# Editing a nanobody against a Bacteroidota plasmid stabilization protein

Target, a plasmid stabilization protein from Bacteroidota (possibly one domain of it): MTDNYRIIFHPLAEIEYLDSVSWYEDNRTGLGIQFIREIEKKLNIIETNPYLYPIKKQMFREAVIDVFPYVIVYKIYKRKKSITIYSVFHTSRNPALKYRR

Starting nanobody, numbered sequentially along the chain: QVQLVESGGGLVQAGGSLRLSCAASGSGVTIRVLGWYRQAPGKQRELVAAINYYGRTFYADSVKGRFTLSRDNAKNTVYLQMNSLKPEDTAVYYCNVVWSRVYWGQGTQVTVSS

Predicted starting complex, target first:
């Protein structure tokens, strides 16, 4: 039933993710690892059920991270059987920046 | 393609030490963040320690102060030094790129006896 969709990070999303991990760890020791764990949990859900989260704009889908004020912005590329993570987006930022890639 | 091979596990008494290695081989993507995960029988795989490209380390509370990550970029290898081991550290240990969904290796068994 479930195809093996390959998750790929857009280079800027990778930078956003790594910066956020560092920021949380600077804020409180151990918080960086907790952030990683929550992101990985959501990525597992996306990988196994890519269509679960709704399309918000321009075929981008958003998965909300419950514990941290972040959303994962992604697109499904059905022909390539891949999922590109376009942003690890802090919800307090200007929402117009979500889809600018 | 990059391959990650874990080694260094074994049987050790409580309070003892082990050093795990994660050797990366092949050509491929720059590994920005590498993590050590563990999975005990009947439990979910959990991230216990991570190291970024610049050598900054991150630890779960359960291992902080006891485990130390280090990176040898010349050997393309990451080491996990595990001290003051406890029976609850018993698990299969895996290394992987933190956001990666590539194949998990066989892992390396760590068994801590009382």
């Amino acid at each position: 039933m479930t195809d093996n969709y390959r998750i790929i990070f857009h280079p800027l999303a990778e930078i956003e993710y790594l910066d956020s991990v560092s920021w949380y760890e600077d804020n409180r020791t151990g918080l960086g690892i907790q952030f990683i764990r929550e992101i990985e949990k959501k990525l597992n859900i996306i990988e196994t059920n890519p269509y679960l989260y709704p399309i918000k704009k321009q075929m981008f889908r958003e998965a909300v991270i419950d514990v941290f004020p972040y959303v994962i912005v992604y697109k499904i590329y059905k022909r390539k059987k891949s999922i590109t993570i376009y942003s690890v987006f802090h919800t307090s930022r200007n929402p117009a920046l979500k889809y600018r890639r | 393609q990059v391959q990650l091979v874990e080694s260094g596990g074994g049987l050790v008494q409580a309070g003892g030490s082990l050093r795990l290695s994660c050797a990366a081989s092949g050509s491929g993507v720059t590994i920005r963040v590498l993590g050590w995960y563990r999975q005990a029988p009947g439990k979910q795989r959990e991230l216990v320690a991570a190291i970024n490209y610049y050598g900054r380390t991150f630890y779960a509370d359960s291992v902080k102060g006891r485990f130390t990550l280090s990176r040898d970029n010349a050997k393309n290898t990451v080491y996990l030094q595990m001290n003051s081991l406890k029976p609850e550290d018993t698990a299969v240990y895996y290394c992987n790129v933190v956001w990666s969904r590539v194949y998990w290796g066989q892992g390396t068994q760590v068994t801590v006896s009382s």

All structures and effects on binding described here were computed, and none was measured.

## N52K and W99T

The starting nanobody was the first template, the best design so far against which a variant was compared. Its N52, in CDR2, had no steady contact, while W99, in CDR3, lay against target F9, E14, Y17 and L18. With both edits, predicted affinity decreased relative to the template. The variant could not be placed on the target with confidence. Losing the broad indole surface was the likelier cause, though the lysine may have contributed.

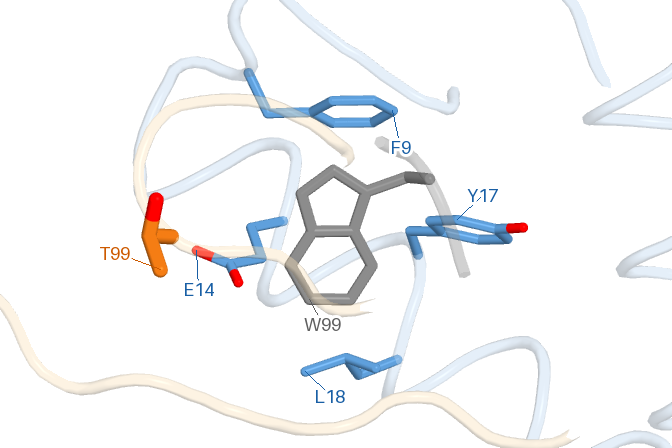
W99T overlaid on the template's pose near target F9, E14, Y17 and L18, with the old side chain gray, the new one orange and target residues blue. Each close-up shows one of several predicted models, with close polar atoms joined by dashes; a bond that most other predictions lack is treated as absent in the text.

## F58E

Binder F58, in CDR2, rested on target V21, E25 and I33. The predicted consequence of F58E for complex formation was a loss. No reliable binding mode emerged. Glutamate probably could not replace the ring's nonpolar packing, and it would also bring a like charge close to target E25.

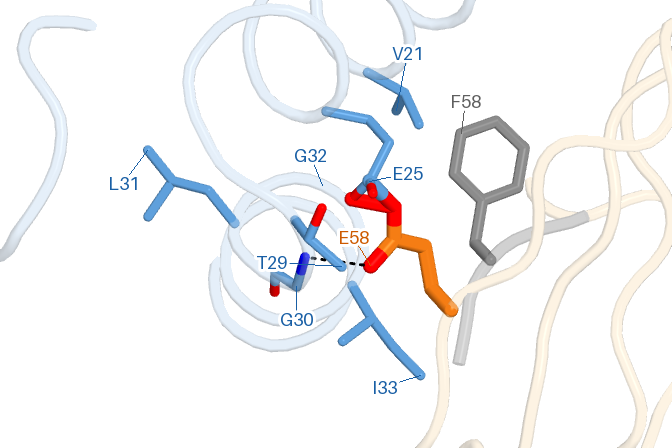
F58E with target V21, E25, I33 and neighboring residues.

## F58E and Y59R

Here the same replacement of the F58 ring was paired with an edit at binder Y59, which only grazed target I33. Computed binding strength seemed lower than for the template. The placement was again uncertain, so an adjacent positive charge did not appear to compensate for the missing phenylalanine.

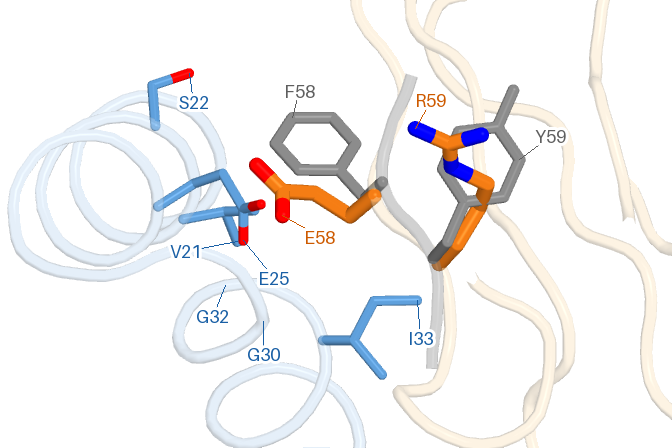
F58E and Y59R overlaid on the template's pose near target V21, E25 and I33.

## F58K

This edit put a positive charge where the binder's ring had covered target V21, E25 and I33. In predicted binding, F58K was a step backward from the template. Lysine might in principle have paired with target E25, but no convincing complex formed. With both charges faring poorly, the site seemed to depend on nonpolar coverage.

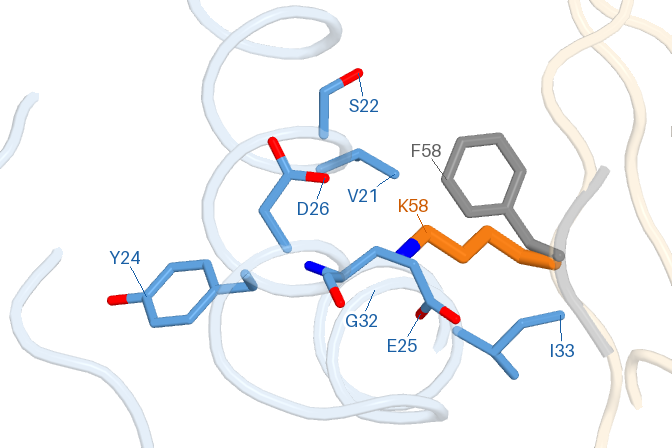
F58K overlaid on the template's pose near target V21, E25, D26 and I33.

## R56G

Binder R56, also in CDR2, lay along target E25 and formed a salt bridge with target D26. Following R56G, the nanobody was expected to bind less tightly. Its position on the target became uncertain. Glycine removed both the long side chain and the charge that complemented this acidic stretch of helix, and it may also have loosened the loop.

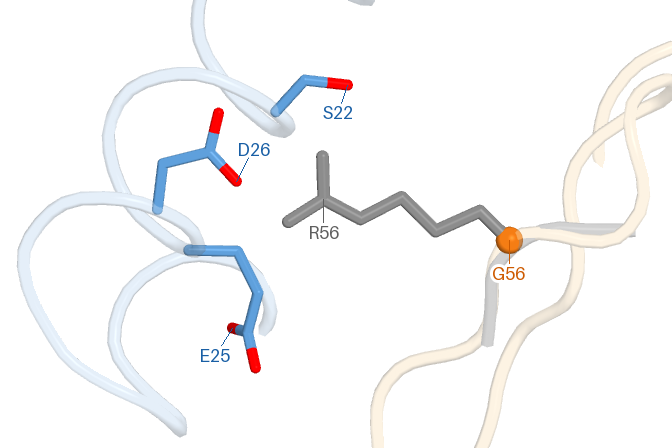
R56G overlaid on the template's pose near target S22, E25 and D26.

## R56Q and R101Y

These edits replaced binder R56, the partner of target E25 and D26, and CDR3 residue R101, which touched target I7, hydrogen-bonded to N44 and formed a salt bridge with E47. Modelled affinity decreased relative to the template. No dependable pose was found. Losing the charge at 56 would fit the R56G result, but the tyrosine's share could not be separated.

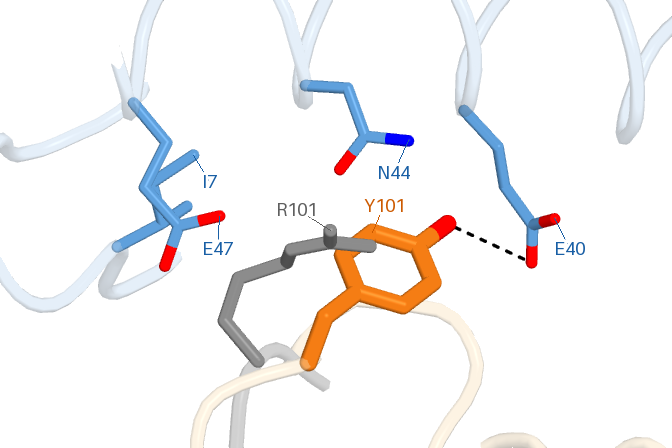
R101Y with target I7, E40, N44 and E47.

## R32G

In CDR1, binder R32 formed a salt bridge with target E14 and leaned on target L18. The predicted consequence of R32G was probably a loss, though the comparison left some doubt. The variant had no well-defined placement. Arginine can pair its tip with an acid while its aliphatic stem covers a leucine, and glycine offers neither.

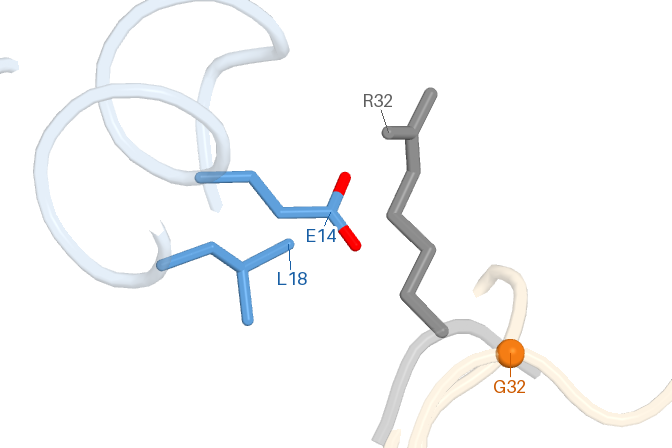
R32G overlaid on the template's pose near target E14 and L18.

## V98R

Binder V98, in CDR3, sat against target I36. Computed binding strength for the V98R variant seemed lower than for the template. Although target E40 was nearby as a possible partner, the variant did not settle into a credible complex. A long, charged side chain was probably a poor fit for this nonpolar contact.

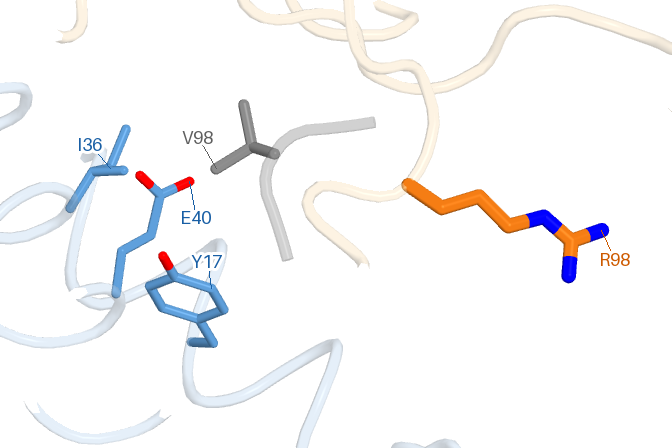
V98R overlaid on the template's pose near target Y17, I36 and E40.

## F58S

This edit swapped the binder's ring over target V21, E25 and I33 for a small, uncharged side chain. In predicted binding, F58S fell behind the template. The pose was unreliable here too. Since serine carries no charge, the common problem at 58 appeared to be the loss of the ring's packing surface.

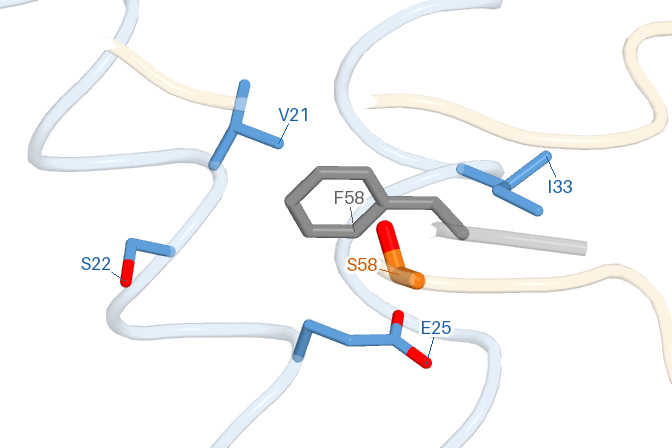
F58S with target V21, S22, E25 and I33.

## F58I and Y59E

Isoleucine kept binder position 58 hydrophobic opposite target V21, E25 and I33, while glutamate replaced Y59, which just brushed target I33. Following these edits, the nanobody was expected to bind less tightly. It could not be positioned with confidence. A branched aliphatic group may be no substitute for a flat ring, but the added acid confounded that reading.

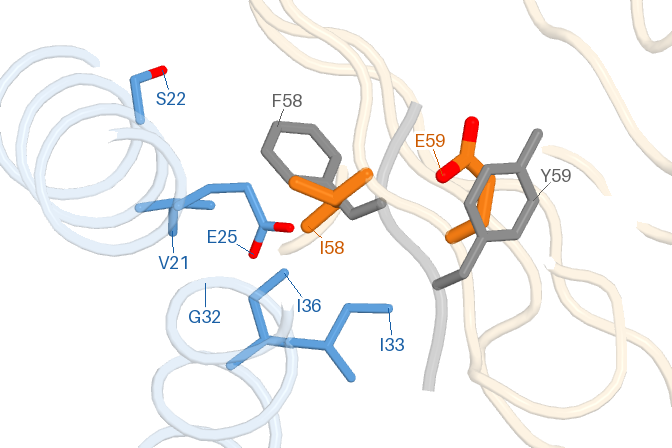
F58I and Y59E with target V21, E25, I33 and I36.

## A50T and V98P

Binder A50, in CDR2, had no consistent target contact, and V98 touched target I36. With this pair of edits, predicted affinity decreased relative to the template. No trustworthy pose remained. Proline could have distorted the CDR3 backbone, or threonine could have crowded its neighbors, and the variant did not distinguish between them.

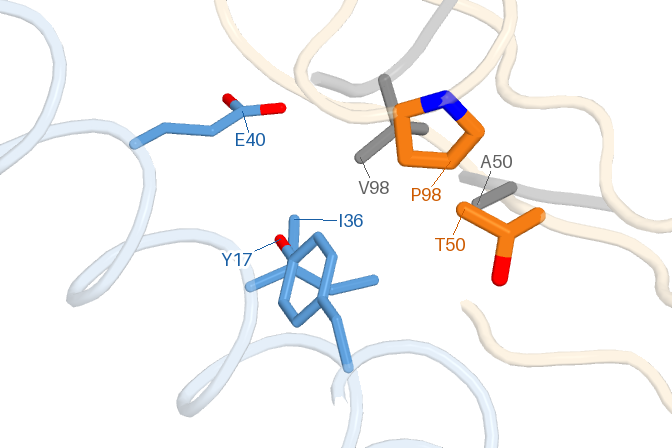
V98P and A50T with target Y17, I36 and E40.

## R101S

This edit shortened binder R101, which had reached target I7, N44 and E47. The predicted consequence for complex formation was a gain, and the variant became the template.

Serine lay against target R6 and I7 and hydrogen-bonded to the backbone of I7, on a target strand. The whole pose shifted: binder F58 picked up target S22 and binder V98 picked up target Y17, while binder W99 drew away from target E14 and Y17. The small side chain may have let the nanobody seat itself better, outweighing the lost salt bridge.

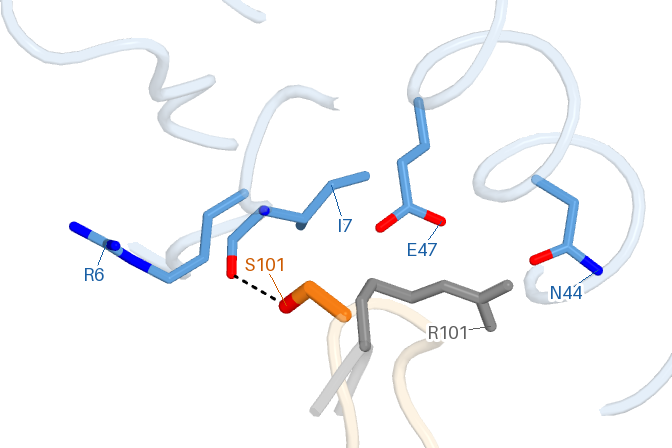
R101S with target R6, I7, N44 and E47.

## V33F

In the new template, CDR1 residue V33 touched only target L18. Computed binding strength for the V33F variant seemed higher than for the template, so the edit was kept alongside R101S.

The phenylalanine retained target L18 and extended to V21 and I36, probably filling nonpolar space between target helices that valine could not reach. Binder S101 lost its packing and backbone hydrogen bond with target I7, so those contacts were evidently dispensable.

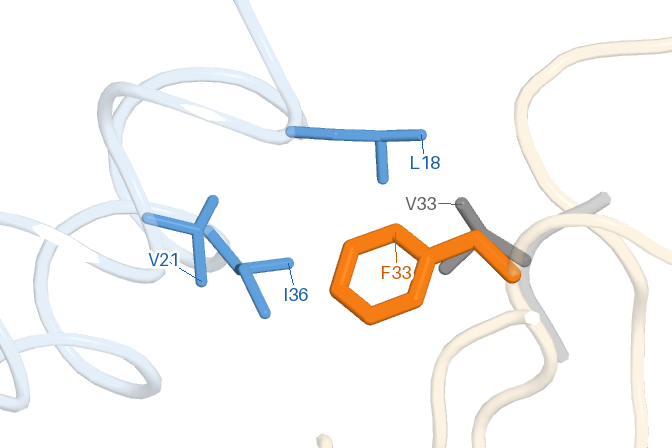
V33F with target L18, V21 and I36.

## W99T

W99T was now made alone, in a template where the binder's tryptophan contacted target F9 and, once again, Y17. In predicted binding, it was a large step backward. The variant had no reliable placement. With no accompanying edit, the loss could be assigned to position 99, where threonine was presumably too small to cover the target's aromatic rings.

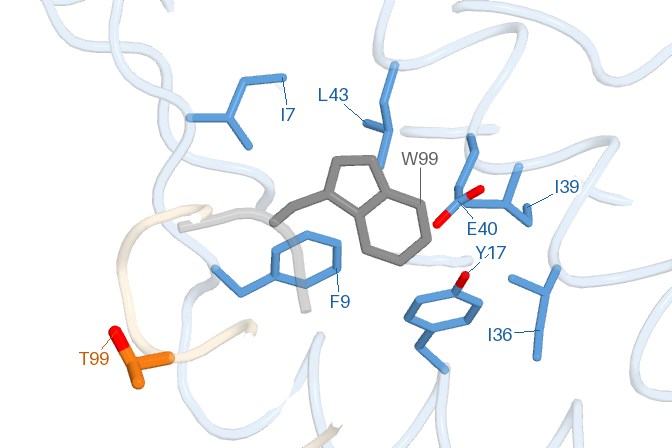
W99T overlaid on the template's pose near target I7, F9, Y17 and L43.

## Y53P and V98I

Binder Y53, in CDR2, had no persistent contact, and V98 by now rested on target Y17. Following both edits, the nanobody was expected to bind more tightly, and the pair was carried into the template.

P53 met target L18, while I98 kept target Y17 and also reached I36. Isoleucine added a little nonpolar bulk without the charge of arginine or the backbone restriction of proline at 98. Both edits made new hydrophobic contacts, so neither could be credited alone.

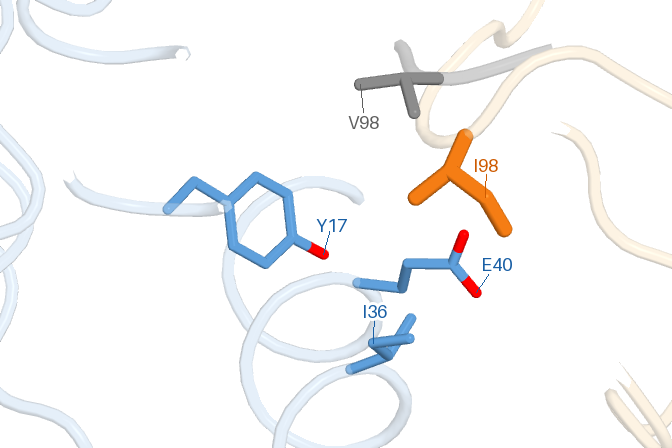
V98I with target Y17, I36 and E40.

## A50L

In this template, binder A50 made only glancing contact with target I33 and I36. With A50L, modelled affinity decreased sharply relative to the template.

Leucine did pack against target I36, but binder F33 lost its contacts with target V21 and I36. The larger side chain apparently competed for the space the ring occupied, gaining a contact at the expense of more useful ones.

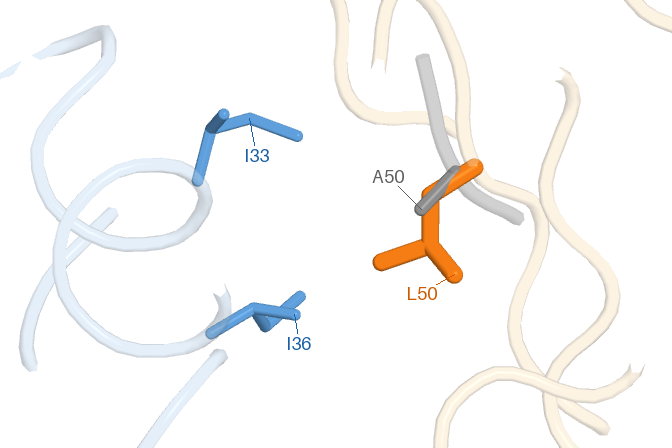
A50L with target I33 and I36.

## F33I

This edit replaced the binder's ring spanning target L18, V21 and I36 with a smaller hydrophobic group. The predicted consequence of F33I was a loss relative to the template.

Like the original valine, isoleucine reached only target L18. Binder I98 gained contact with target E40, but this did not compensate. Position 33 seemed to need reach as well as hydrophobicity.

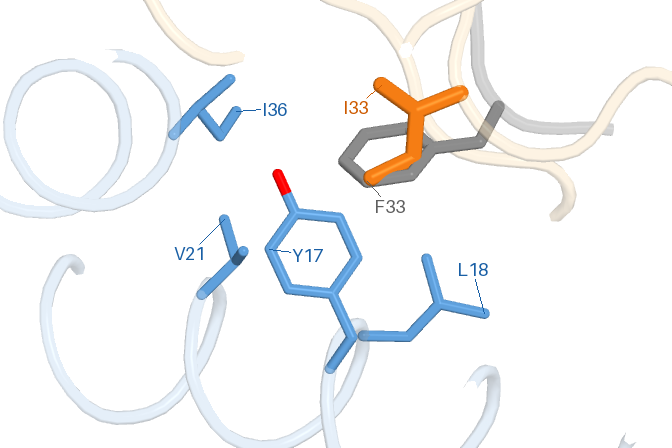
F33I with target Y17, L18, V21 and I36.

## W99H

By this stage, binder W99 packed steadily only against target F9. Computed binding strength for the W99H variant seemed far lower than for the template. No convincing pose survived. Histidine is aromatic but smaller and more polar, so, as with threonine, the loss of a large nonpolar surface was the likely reason. The remaining F9 contact alone did not fully explain so large an effect.

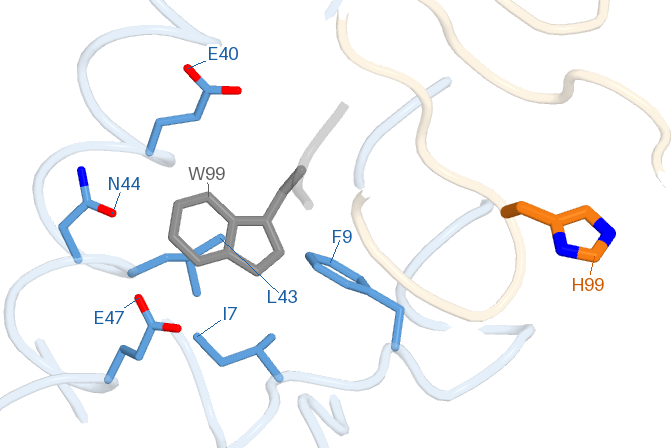
W99H overlaid on the template's pose near target I7, F9, L43 and E47.

## What the target wants from a binder

The best design carried V33F, Y53P, V98I and R101S: QVQLVESGGGLVQAGGSLRLSCAASGSGVTIRFLGWYRQAPGKQRELVAAINPYGRTFYADSVKGRFTLSRDNAKNTVYLQMNSLKPEDTAVYYCNVIWSSVYWGQGTQVTVSS

Its predicted binding was far better than that of the starting nanobody, although the modelled interface was only moderately confident.

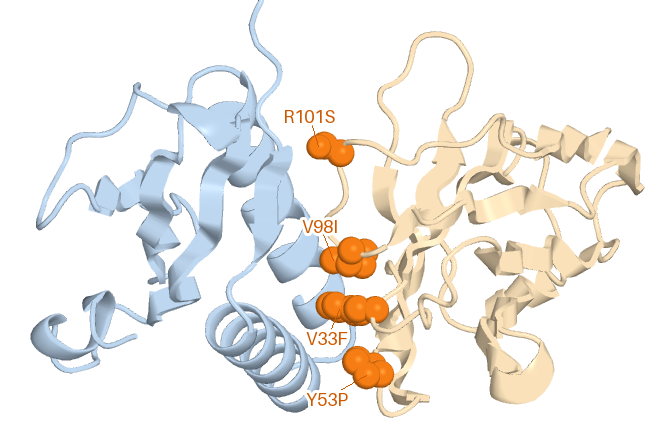
The final complex, with the target pale blue, the binder pale orange and side chains that differ from the start as orange spheres.

The predictions favored large aromatic side chains on the target's nonpolar surface: binder F33 across target L18, V21 and I36, binder F58 over target V21, S22, E25 and I33, and binder W99 against target F9. Binder P53 and I98, tested only together, extended that packing at target L18 and at Y17 and I36, respectively.

Around this core, the predictions favored binder R56 opposite target E25 and D26 and, less certainly, binder R32 opposite target E14. At 101 they preferred a small serine, which ended up hydrogen-bonded to target E47. The framework contributed too, though it was never edited: binder Y37 hydrogen-bonded to target E40, binder E46 paired with target R37, binder L47 lay on target I33 and I36, and binder K64 touched target T29.

The edits to avoid, by these predictions, were shrinking the binder's rings at 33, 58 or 99, placing charge at 58 or 98, removing the arginine at 56, and adding bulk at 50, where alanine appeared to leave room for F33.